Interviewer: This site mixes a glycine-rich loop with basic and acidic side chains, so a binder must compete with water for polar groups while negotiating both charges. The target is PhnN, a phosphonate metabolism protein and 1,5-bisphosphokinase from Candidatus Lokiarchaeota, and the binder is a nanobody.

Target sequence: MSRLFLIVGNSGSGKDSLIWEVQKNFPKDMKSIKVPKRVITRPPSPETEDFESADESTFLKIKEKGGFALDWHIYNLYYGVRKNIEEWLAEGHPVLINVSRKIIDMARDRYPDLRVIFVKVPYEITAQRIKERGRENEEKMKARLERARKNQDFPSADFTVDNSGDLETAGQILMDYIISEVKQAEKQ

Starting nanobody: QVQLVESGGGLVQAGDSLRLSCAASGRTFSLIELGWFRQAPGKERERVASIKLINGETDYADSVKGRFTISRDNAKRTLYLQMNTLKPEDTAVYYCAAWDDLYKQYWGQGTQVTVSS

Designer: All structures and binding changes here are computational predictions, not observations. Each chain is numbered sequentially, without antibody numbering.

Interviewer: What does Q105R do in the nanobody's CDR3?

Designer: Q105 has no assignable partner, since the starting nanobody has no reliable placement. The substitution is computed to be favorable, giving our working design. R105 hydrogen-bonds to the backbone of the target's E132, probably helped by arginine's reach.

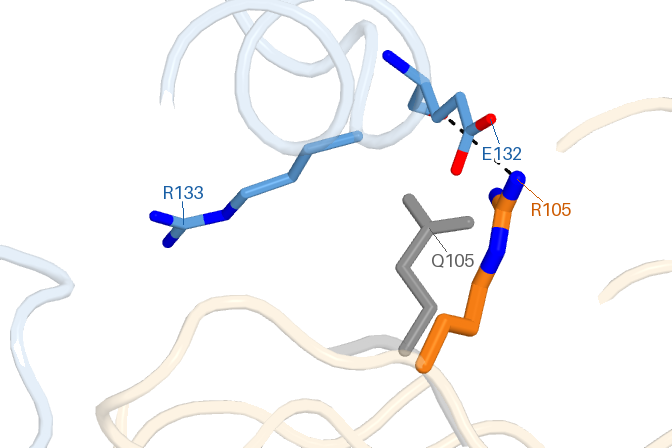
Q105R near target E132 and R133, with the old side chain gray, the new one orange and target residues blue. Here and below, any dashes link polar atoms that lie close in one sampled model; some don't hold up in repeat predictions, and the text doesn't count them.

Interviewer: What about E57Y in CDR2, with L102A and K104R in CDR3?

Designer: E57 grazes the target's R135, L102 rests on S13 and G14, and K104 lies against the similarly charged R129. This design is expected to be a stronger binder, and all three substitutions stay. Y57 still only grazes R135, but A102's backbone hydrogen-bonds to R129. R104, still near R129, bonds to N163 and G165's backbone and leans on L167. A smaller residue may let the loop settle while arginine reaches further, though neither is tested alone.

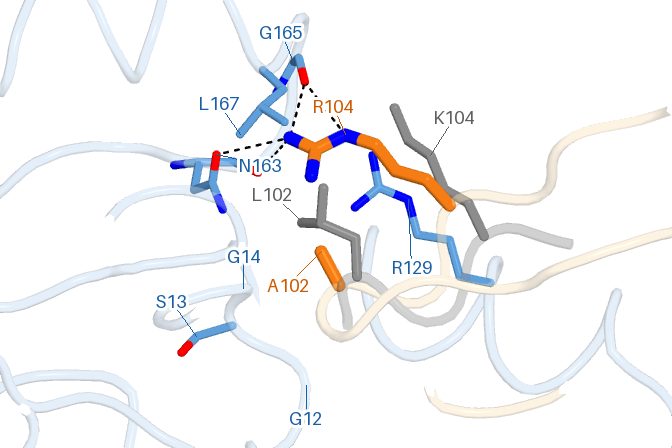
L102A and K104R near target S13, G14, R129, N163, G165 and L167.

Interviewer: And E33N in CDR1 with R104T?

Designer: E33 forms salt bridges with the target's R133 and R135, and R104 holds the N163 region. The pair is predicted to weaken binding greatly, leaving no dependable pose. Losing the acid, the long arginine or both could be responsible.

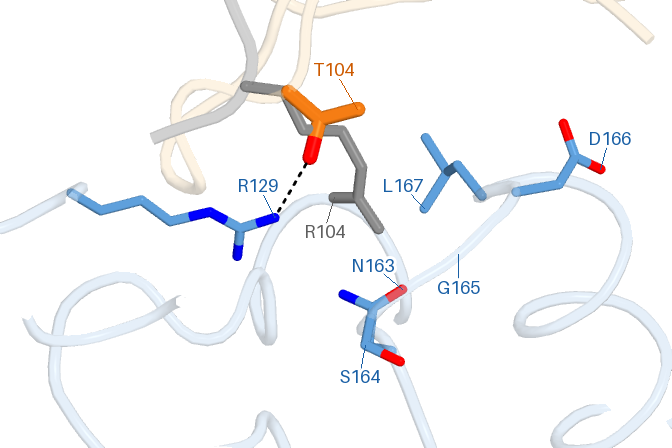
R104T near target R129, N163, G165 and L167.

Interviewer: How about D101S with R104Y?

Designer: Alongside R104's contacts, D101 hydrogen-bonds to the target's backbone from G14 through S17, despite the nearby acid D16. This design is computed to be strongly unfavorable, with no credible placement. Such loops typically cradle phosphate, which aspartate may mimic better than serine, but the arginine is gone too.

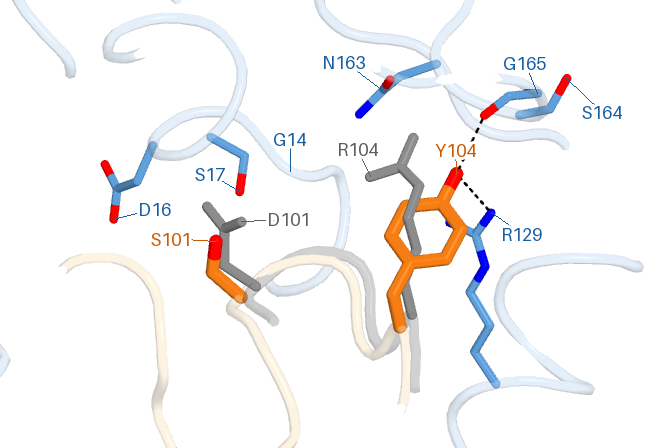
D101S and R104Y near target G14, D16, S17, R129 and N163.

Interviewer: What happens with E33D and, in CDR2, K52E?

Designer: E33 pairs with the target's R133 and R135, while K52 brings a positive charge near both. The substitutions are predicted to stabilize the complex and enter the working design. D33 forms salt bridges with R133 and R144, and E52 with K140 and R144, despite neighboring E136. Turning repulsion into attraction plausibly helps. The binder's Y57 also settles on K140, and its framework R47 bonds to R135's backbone.

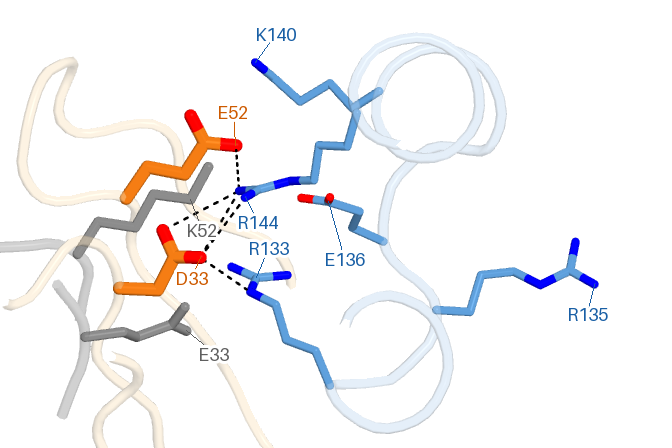
K52E and E33D near target R133, R135, E136, K140 and R144.

Interviewer: Suppose we combine I54E, Y57E and A102L?

Designer: I54 in CDR2 rests on the target's R42, Y57 rests on K140, and A102 has its backbone bond to R129. A much weaker binder is expected. E54 bonds to R42 and Y79, E57 pairs with K140, and L102 touches G14. However, the nanobody shifts and its D33 loses R144, so the new bonds may come at the expense of better ones.

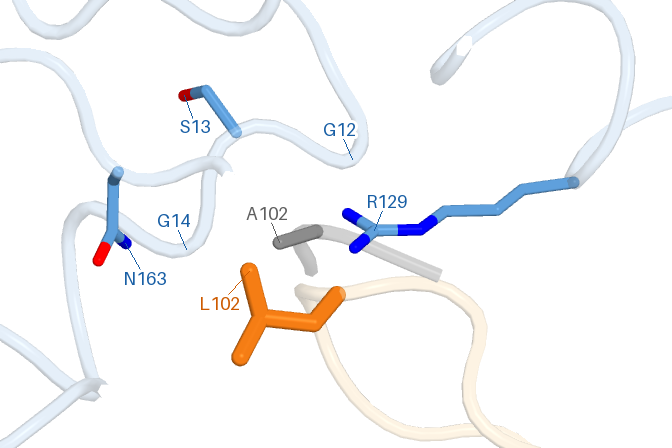
A102L near target G12, S13, G14 and R129.

Interviewer: What do S50W in CDR2 and Y103Q in CDR3 do?

Designer: The binder's S50 hardly reaches the target's R133. Y103 nestles among G12, T126, R129, I130 and R144, hydrogen-bonding to the last. The design is predicted to destabilize the complex severely. W50 merely brushes R135, Q103 keeps only R129, and the binder's D33 loses R144. Glutamine probably cannot fill the ring's space, though tryptophan may share the blame.

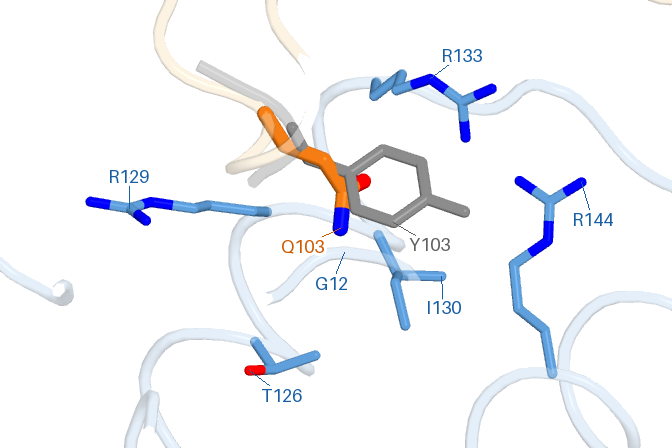
Y103Q near target G12, T126, R129, I130 and R144.

Interviewer: And L31H in CDR1, with Y57R and A102H?

Designer: L31 has no lasting contact, Y57 lies on the target's K140, and A102 bonds to R129. Together they are computed to be highly unfavorable, and no reliable pose emerges. Arginine might repel K140, or histidine might crowd the glycine-rich loop.

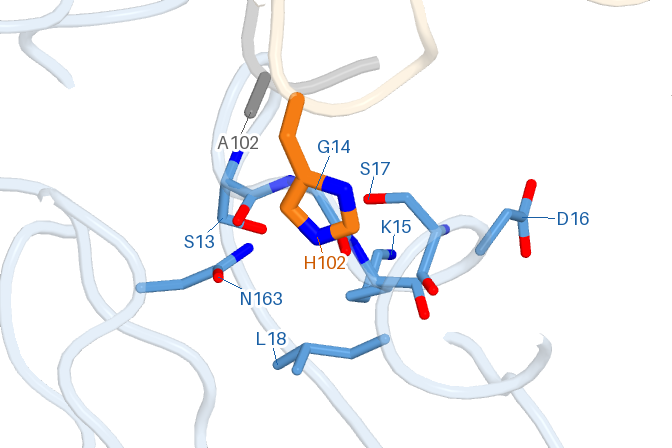
A102H laid onto the earlier design's pose, near target S13 through L18 and N163.

Interviewer: What about I32V, E52Y and Y57K?

Designer: I32 in CDR1 skims the target's R144, E52 pairs with K140 and R144, and Y57 touches K140. The combination is predicted to weaken binding. V32 and K57 find no steady partner, and Y52 only brushes R133 and E136. The lost salt bridges are a likely cost.

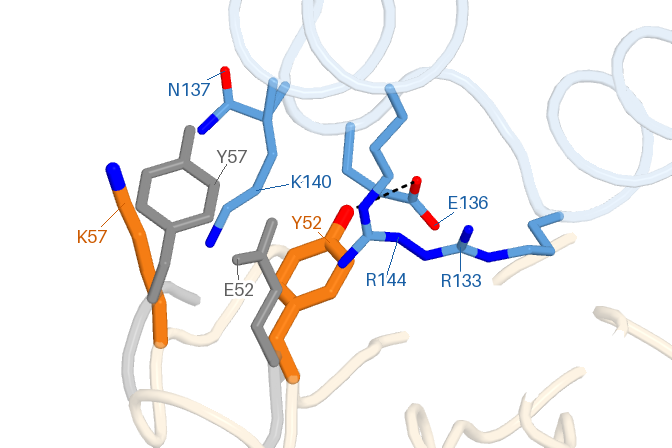
E52Y and Y57K near target R133, E136, K140 and R144.

Interviewer: How do F29E and S30T in CDR1 fare with I54R?

Designer: F29 lies against the target's D16, W20 and D50, S30 against D16 and S17, and I54 against R42. The trio is predicted to strengthen binding and is carried forward. E29 hydrogen-bonds to W20, while T30 adds contact with W20 and bonds to S17, as the binder's R27 and D100 now do. That polar network may account for the gain. R54 sits near the positive R42, so its contacts suggest no benefit.

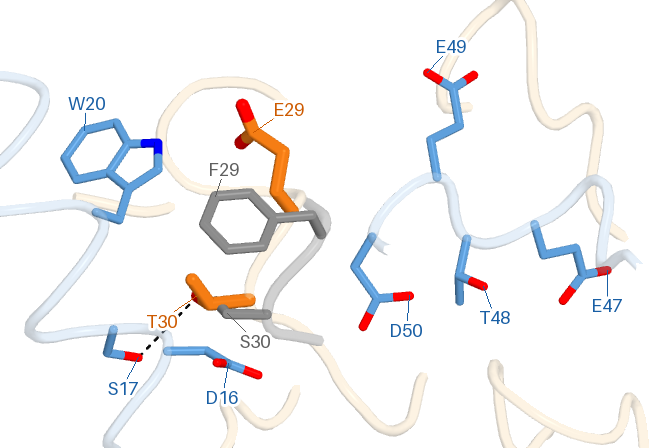
S30T and F29E near target D16, S17, W20 and D50.

Interviewer: What of G26S in CDR1, D59P in CDR2 and A102F?

Designer: G26 and D59 only graze the target's W20 and E136, respectively, and A102 bonds to R129. The result is expected to be a far weaker binder. S26 and P59 have no steady contacts, while F102 spreads across S13, G14, S17, N163 and L167. The pose moves, and the binder's D33 and E52 both lose R144. The ring may be wedging the partners out of register, although proline could also distort CDR2.

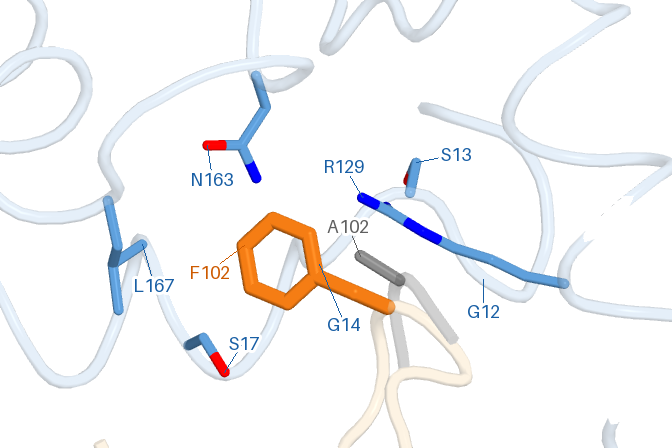
A102F near target S13, G14, S17, N163 and L167.

Interviewer: And R54Y, Y57T and D100F?

Designer: R54 is near the target's R42, Y57 now barely reaches K140, and D100 in CDR3 bonds to S17. This design is computed to be very unfavorable and has no trustworthy placement. Phenylalanine cannot make that side-chain hydrogen bond, which is one possible cause.

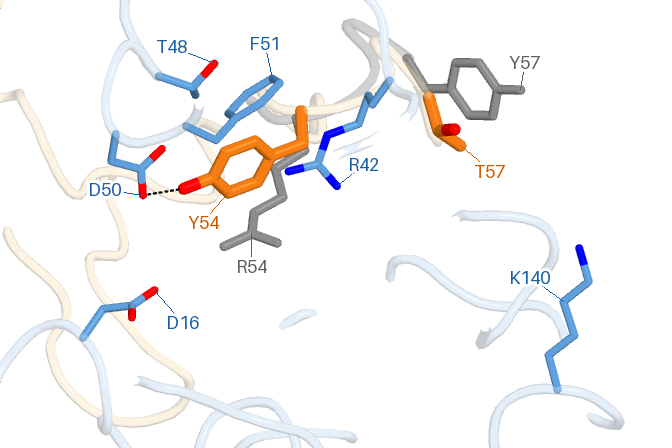
R54Y and Y57T near target D16, R42, D50 and K140.

Interviewer: What follows from T30I, L34M and A102L?

Designer: T30 touches the target's D16 and W20 and bonds to S17, L34 in CDR1 has no steady partner, and A102 bonds to R129. The set is predicted to destabilize the complex greatly. I30 only rests on S17, M34 finds no partner, and L102 meets S13 and G14 without the R129 bond. The missing hydroxyl or the added bulk could explain it.

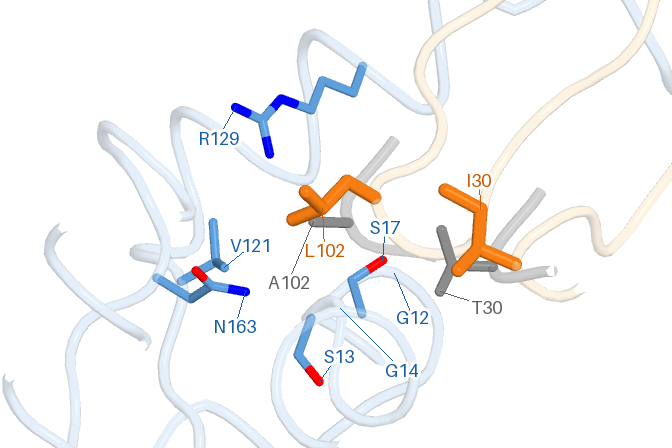
A102L and T30I near target S13, G14, S17 and R129.

Interviewer: And L34M alone?

Designer: L34 makes no persistent target contact. Binding is predicted to be essentially unchanged, so leucine stays. Methionine makes none either, which points to T30I, A102L or both as the previous design's problem.

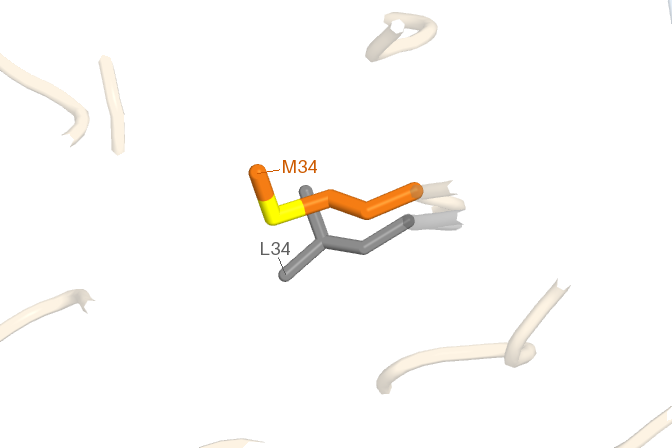
L34M, with no target residue close enough to be drawn.

Interviewer: How about D33N, D101Y and R104G?

Designer: D33 pairs with the target's R133 and R144, D101 grips the G14 to S17 loop, and R104 holds the N163 region. These substitutions are predicted to weaken binding sharply, with no convincing pose left. Several apparent anchors go at once, so their shares cannot be separated.

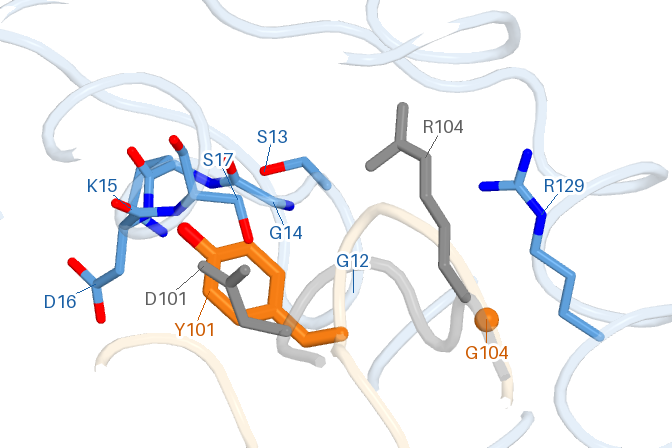
D101Y and R104G laid onto the earlier design's pose, near target G12 through S17 and R129.

Interviewer: Which design comes out best overall?

Designer: The one combining F29E, S30T, E33D, K52E, I54R, E57Y, L102A, K104R and Q105R. It is expected to be a much stronger binder than the start, with moderate confidence in its interface.

Final nanobody: QVQLVESGGGLVQAGDSLRLSCAASGRTETLIDLGWFRQAPGKERERVASIELRNGYTDYADSVKGRFTISRDNAKRTLYLQMNTLKPEDTAVYYCAAWDDAYRRYWGQGTQVTVSS

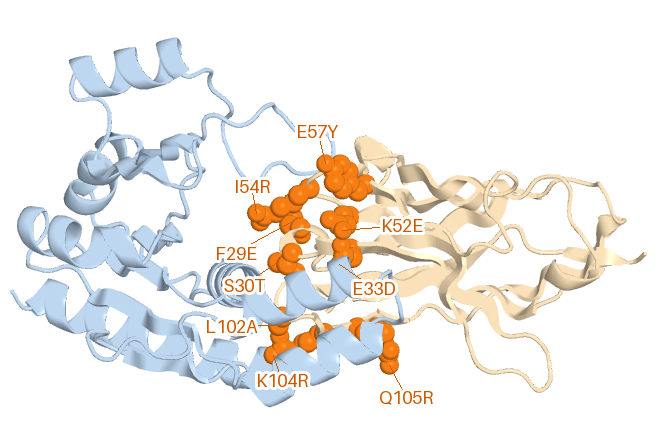
The whole final complex, with the target pale blue, the binder pale orange and side chains that differ from the start as orange spheres.

Interviewer: So what does this target want from a binder?

Designer: The predictions favor acids at binder positions 33 and 52, facing the target's R133, K140 and R144. In CDR3 they favor aspartate at 101 against the glycine-rich loop, a small residue at 102, tyrosine at 103, and arginines at 104 and 105 reaching backbone groups. Polar side chains at 27, 29, 30 and 100 suit the target's S17 and W20.

They disfavor bulk at 102, neutralizing those acids, or replacing Y103 or R104, and extra contacts do not appear to make up for a disturbed pose. Most substitutions come in groups, so these preferences are firmer as a pattern than at any single position.